The binder, an antibody Fv, covers a broad face of a Variant SH3 domain-containing protein from Pseudomonas. That face combines a cluster of tryptophans, a stretch of β-strands and loops bearing polar and charged side chains. All structures and outcomes here are computational predictions, with no affinity measured.

Target: MKYVVIKSHRSEYPQPICFAKGALLTVGQRFEGHDGWQDWYLCSCQAQTPGWVPAQIIEALGVGQGRAREPYNAHELDVDPGQLIETLRALNGWYWCRRLSNGELGWLPGEVLHLQG

Starting design: VH: DVQLQESGPSLVKPSQTLSLTCSVTGDSIEFKTWSWIRKFPGNRLEYMGFVAYKDMTLYNPSLKSRISITRDTSKNQYYLDLNSVTTEDTATYYCANKVLQYWGQGTLVTVSA VL: DIVLTQSPATLSVTPGNSVSLSCRASQSVGKLLHWYQQKSHESPRLLIKYANELVSGIPSRFSGSGSGTDFTLSINSVETEDFGMYFCQQNSGFTLTFGGGTKLEIK

Binder residues carry H: or L: for the heavy or light chain, numbered sequentially along each, and target residues have no prefix. Each mutant is built on and compared with the reference, the best design so far.

## Mutant 1

Against the starting design, H:K32N, L:L32F and L:F94E sharply lower predicted affinity. The mutant cannot be placed reliably. In the reference, H:K32 meets E12, L:L32 meets Q48, and L:F94 in CDR-L3 lies across T26 to G28, L42 to S44 and P50. A charge on that largely nonpolar patch may be costly, though it is not tested alone.

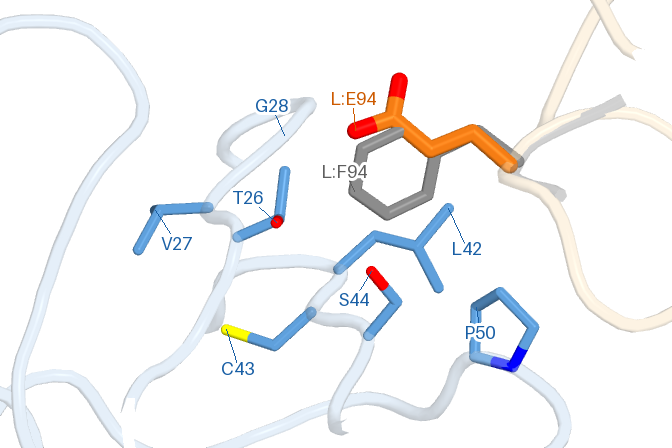
L:F94E overlaid on the reference pose near L42 and P50, with the old side chain gray, the new one orange and target residues blue. Only one of the repeated predictions is pictured each time, with dashes for its possible hydrogen bonds; the text follows the consensus of the predictions, so the two can differ.

## Mutant 2

With H:T33N and L:G93L in place, the binder is predicted to bind much worse. No dependable pose emerges. H:T33 in CDR-H1 hydrogen bonds to E12 through backbone and side chain, while L:G93 grazes P50. Asparagine could upset those bonds, or leucine could crowd CDR-L3.

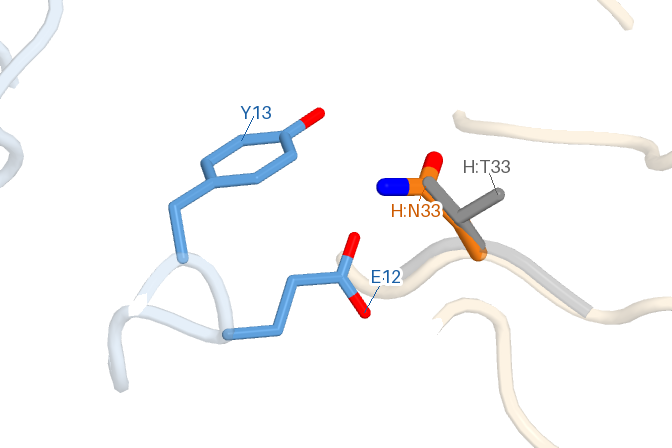
H:T33N overlaid on the reference pose beside E12 and Y13.

## Mutant 3

For H:F50L and L:F94Y, the prediction is a large setback. The binding mode becomes uncertain. Leucine removes the ring resting against W52, and tyrosine adds a hydroxyl that the patch around L42 may not accommodate.

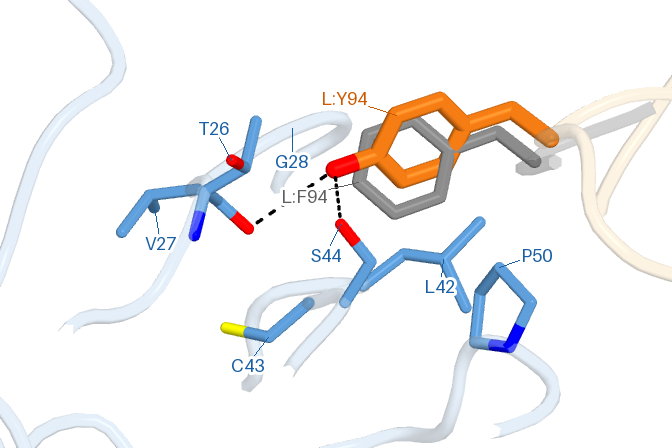
L:F94Y with L42, C43, S44 and P50.

## Mutant 4

Relative to the reference, L:G30Y and L:G93Q greatly reduce predicted affinity. The glycines only skim A47 and P50, respectively, and the mutant has no reliable placement. These loops may need glycine's small size or backbone freedom.

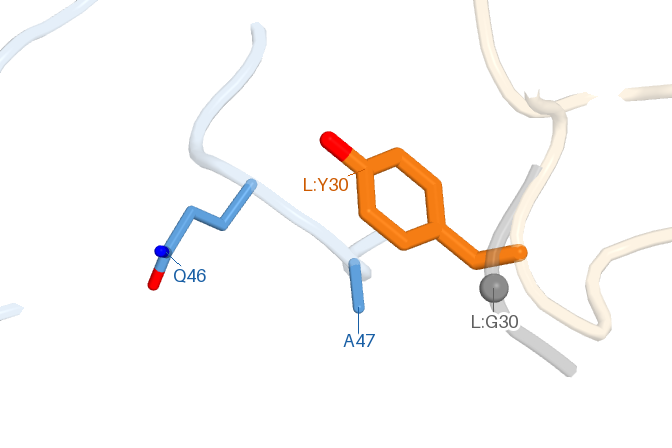
L:G30Y beside Q46 and A47.

## Mutant 5

Carrying H:A52S and H:K54Y, the binder is expected to bind better. Both sit in CDR-H2, where H:52 makes no steady contact before or after. H:K54 met only W37, whereas tyrosine lies against F31, W37 and W94 and hydrogen bonds to W94. H:K32 also picks up R10. A ring among aromatics is the likely explanation, though serine may contribute. Both mutations enter the reference.

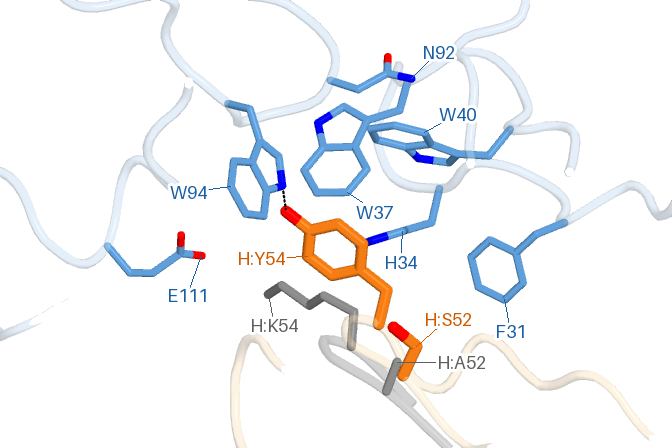
H:K54Y and H:A52S with F31, W37, W40 and W94.

## Mutant 6

H:K32F, H:T33S and H:F50L add up to a predicted setback. H:S33 keeps both hydrogen bonds to E12, but H:F32 loses R10 and cannot complement the charge of E12. H:L50 loses W52. H:F31 also trades P109 and E111 for S8 and R10, suggesting a shifted fit.

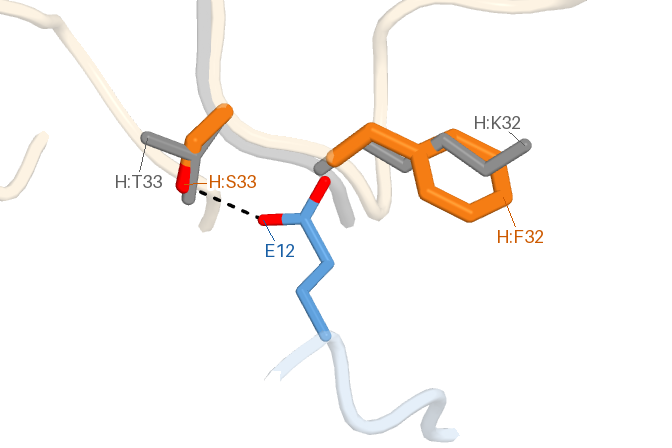
H:K32F and H:T33S beside E12, with the old binder overlaid on the new pose.

## Mutant 7

H:Y53F and L:G30A take predicted affinity far below the reference. No trustworthy pose remains. H:Y53 rests against W94 and L:G30 brushes A47, contacts that do not explain why losing a hydroxyl and adding a methyl costs so much.

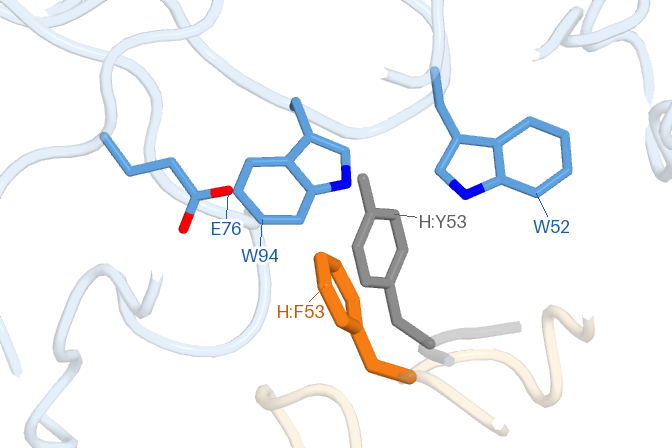
H:Y53F overlaid on the reference pose near W52, E76 and W94.

## Mutant 8

With H:T57H and L:Y50L, the modelled binder plausibly binds better. The contacts do not show why. H:57 exchanges a backbone hydrogen bond to Q29 for glancing contact with Q29 and W52. In CDR-L2, tyrosine lay against P14 and Q15, while leucine only brushes Y13 and Q15. Both mutations carry forward.

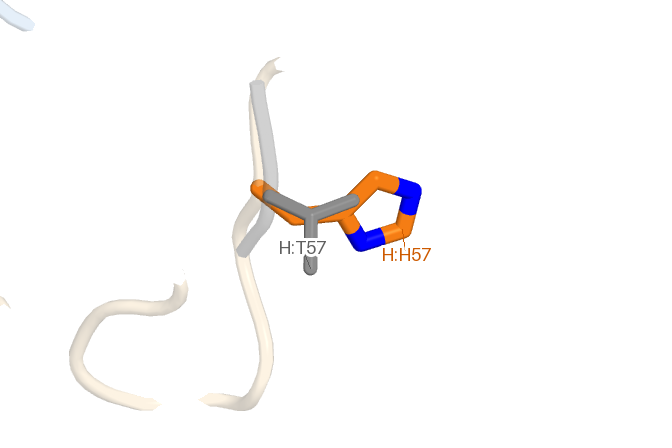
H:T57H, with no target residue close enough to draw.

## Mutant 9

The predicted result for H:Y54K and H:M56K is a major setback. H:K54 forms salt bridges with D35 and E111 but gives up W37, W40 and W94, including the hydrogen bond. H:K56 keeps methionine's contacts with F31 and W40 and loses W52. Salt bridges apparently cannot compensate for the lost aromatic contacts.

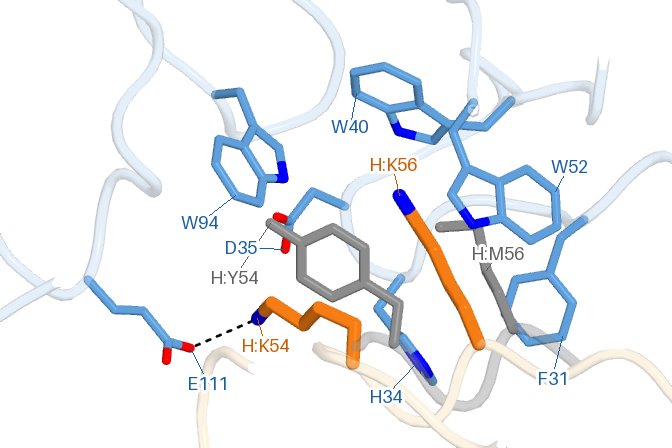
H:Y54K and H:M56K with D35, W40, W52, W94 and E111.

## Mutant 10

Compared with the reference, H:T33V and H:L58K markedly lower predicted affinity. The complex cannot be modelled with confidence. Valine resembles threonine in shape but lacks the hydroxyl that bonds to E12. Lysine adds charge where leucine lightly touched Q29 and L42. Either could be responsible.

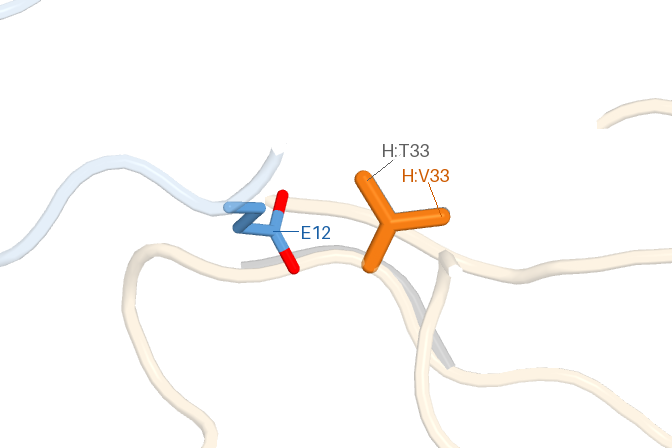
H:T33V overlaid on the reference pose beside E12.

## Mutant 11

With H:Y54R, L:L50Y and L:N91S, the binder is expected to bind worse. Arginine keeps W37 but loses W40 and W94. L:S91 retains only the backbone hydrogen bond to T49, dropping asparagine's side-chain bond and packing. L:Y50 regains P14 and Q15, which seemingly does not offset these losses.

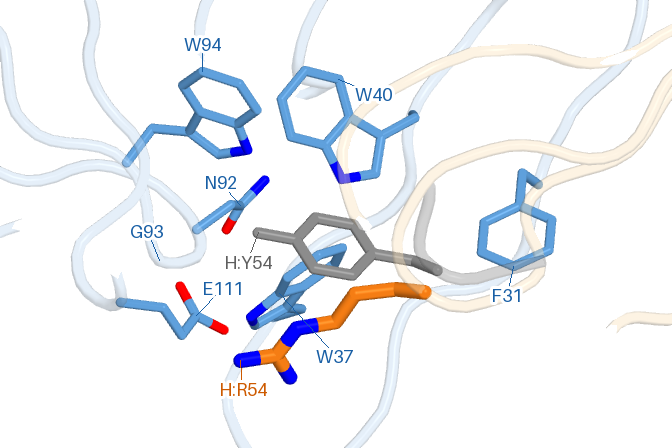
H:Y54R with W37, W40 and W94.

## Mutant 12

H:Y53F and L:F94E amount to a large predicted setback. The pose is unresolved, as it was when each appeared with other partners. H:53 loses its hydroxyl near W94, and a carboxylate replaces the ring covering L42 and P50. Both remain suspects.

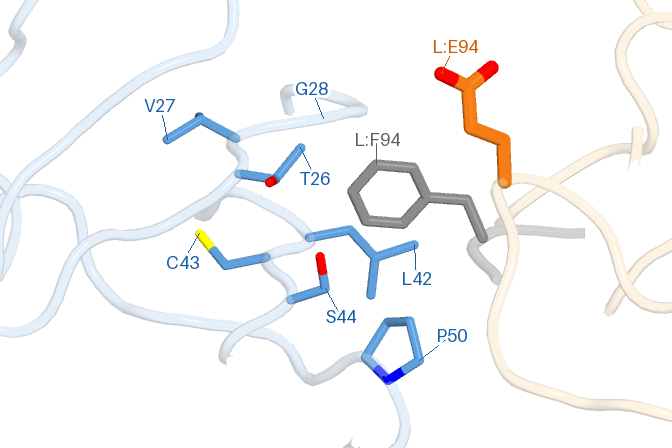
L:F94E overlaid on the reference pose near T26, L42 and P50.

## Mutant 13

From the reference baseline, H:Y53D, L:L32N and L:F94Y cut predicted affinity steeply. There is no credible pose to inspect. All three make a packing side chain more polar, opposite W94, Q48 and the L42 patch respectively, which may make burial less favorable.

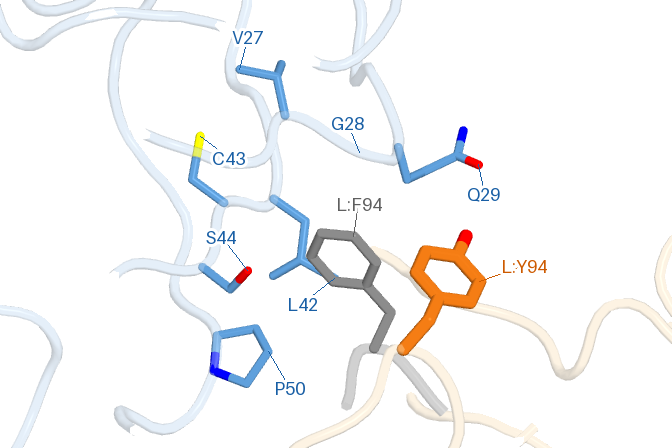
L:F94Y overlaid on the reference pose near G28, L42 and P50.

## Mutant 14

Given H:Y54W, L:V29I and L:L32P, the binder is predicted to bind worse. Tryptophan meets F31, W37 and N92 but loses W40 and W94, so a larger ring may not substitute for tyrosine. L:P32 keeps Q48 and L:I29 now grazes A47. L:S92 gains a hydrogen bond to the A47 backbone, while L:N91 loses its side-chain bond to T49.

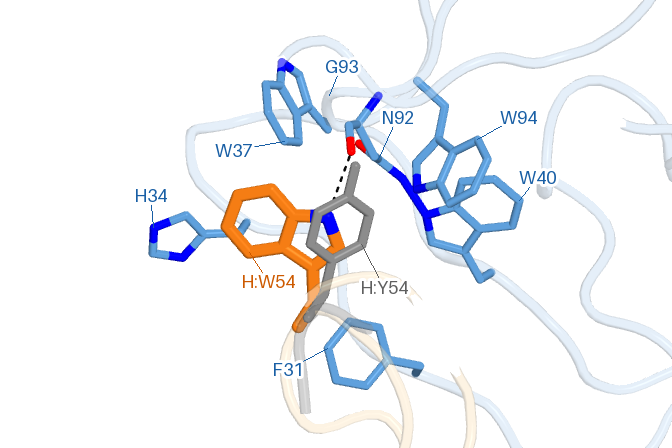
H:Y54W with F31, W37, N92 and W94.

## Mutant 15

For H:F31Y, L:L32I and L:L50F, the prediction is an improvement. H:Y31 keeps W94, P109 and E111 and adds a hydrogen bond to E111. L:F50 settles against Y13, P14 and Q15, where leucine made little contact. L:I32 leaves Q48 and lightly touches Y13, Q15, A47 and T49.

H:H57 also gains F31, and L:S92 bonds to the A47 backbone as L:N91 loses its side-chain bond to T49. The new hydroxyl and ring are plausible contributors, though neither is isolated. All three mutations join the reference.

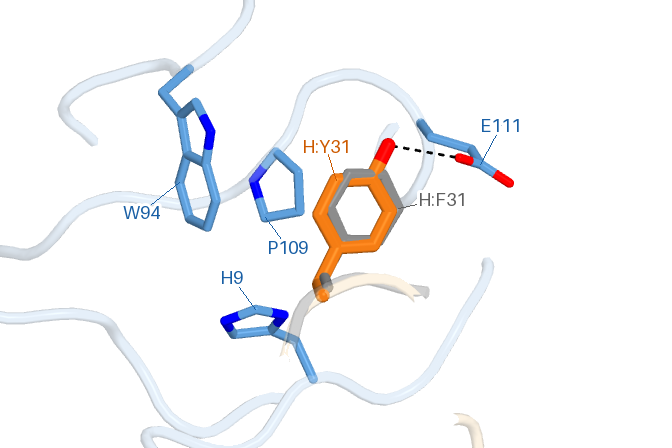
H:F31Y with H9, W94, P109 and E111.

## Mutant 16

Against this reference, H:K98I and L:I32L lower predicted affinity severely. No firm pose is found. Isoleucine removes a CDR-H3 positive charge beside E12 and Y13, while leucine restores a residue that earlier references tolerated. The old contacts do not settle the cause.

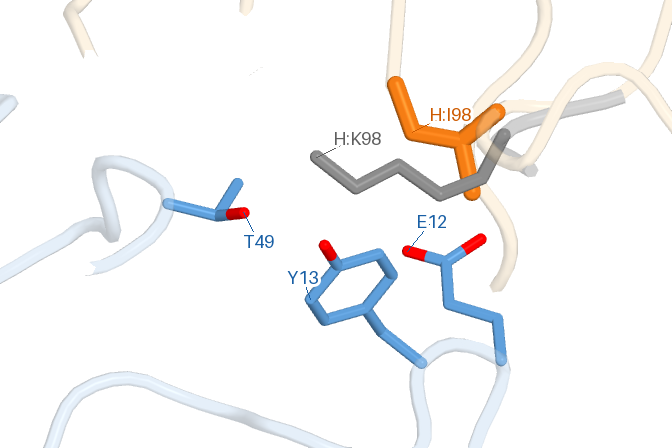
H:K98I overlaid on the reference pose near E12, Y13 and T49.

## Mutant 17

With H:D55G, H:K98I and L:F50Y, the binder is expected to bind about the same. H:I98 still contacts E12 and Y13, so lysine appears dispensable in this combination. H:55 grazes F31 either way, and L:Y50 keeps P14 and Q15 but loses Y13. Gains and losses may cancel, and the reference stays unchanged.

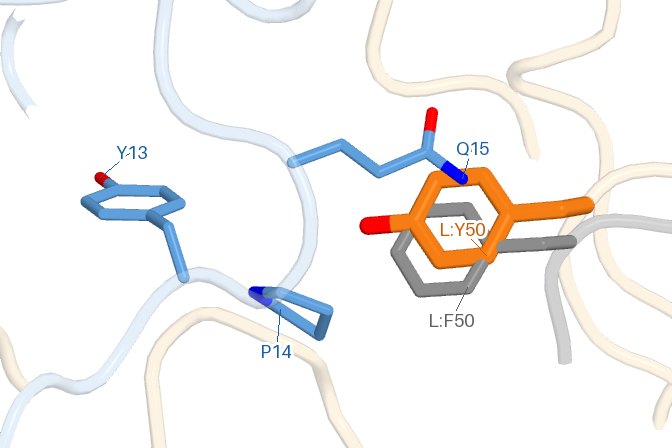
L:F50Y with Y13, P14 and Q15.

## Mutant 18

L:I32T and L:F50I come out as a predicted setback. Threonine replaces several light contacts with a hydrogen bond to the A47 backbone, but L:I50 keeps only Q15. H:Y53 also loses W40, and H:H57 loses F31. Reduced coverage of Y13 and P14 may matter, although leucine at L:50 was part of an earlier improvement.

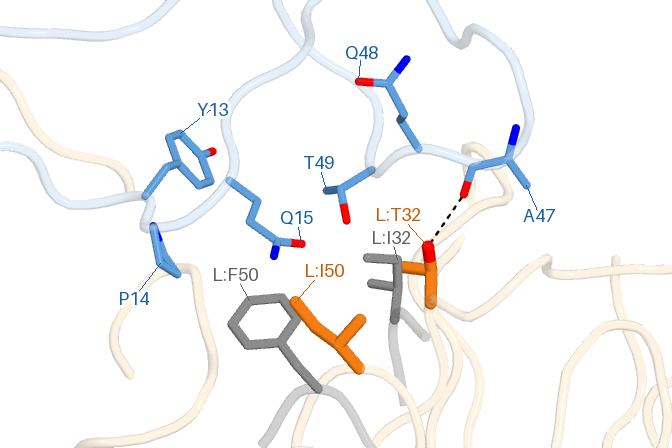
L:I32T and L:F50I with Y13, P14, Q15 and A47.

## The resulting design and its interface

Mutant 15 is the best overall, with a confidently modelled interface and much better predicted binding than the start. It carries H:F31Y, H:A52S, H:K54Y, H:T57H, L:L32I and L:Y50F.

Final design: VH: DVQLQESGPSLVKPSQTLSLTCSVTGDSIEYKTWSWIRKFPGNRLEYMGFVSYYDMHLYNPSLKSRISITRDTSKNQYYLDLNSVTTEDTATYYCANKVLQYWGQGTLVTVSA VL: DIVLTQSPATLSVTPGNSVSLSCRASQSVGKILHWYQQKSHESPRLLIKFANELVSGIPSRFSGSGSGTDFTLSINSVETEDFGMYFCQQNSGFTLTFGGGTKLEIK

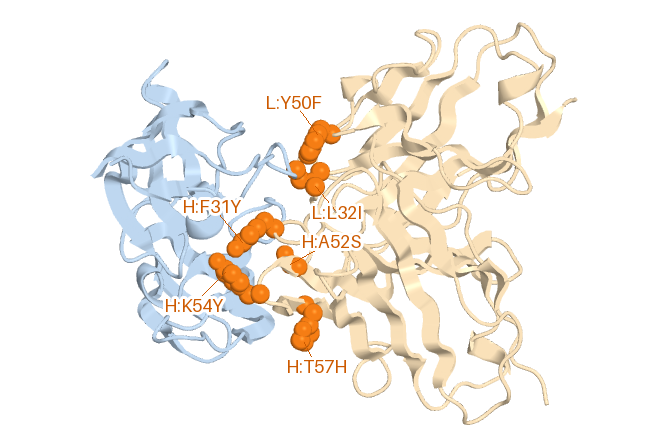
The final complex, with the target pale blue, the binder pale orange and side chains that differ from the start as orange spheres.

Mutations always came in groups, so individual preferences are inferences. The predictions favor aromatic and nonpolar side chains on the target's aromatic cluster: tyrosine at H:53 and H:54, methionine at H:56 and phenylalanine at H:50. H:Y54 suits this site by combining contact with W37, W40 and W94 with a hydrogen bond. Hydroxyls also appear useful opposite glutamates, with H:Y31 bonding to E111 and H:T33 to E12.

On the light chain, the predictions favor phenylalanine at L:94 over the L42 and P50 patch, and phenylalanine at L:50 against Y13 to Q15, alongside L:I32. L:N91 and L:S92 supply hydrogen bonds to T49 and A47.

They disfavor mutants that put positive charge at H:54, H:56 or H:58, replace H:Y53 or H:F50, add polarity at L:94, or enlarge the glycines at L:30 and L:93. A new salt bridge or hydrogen bond appears to be a poor trade for aromatic packing on this target.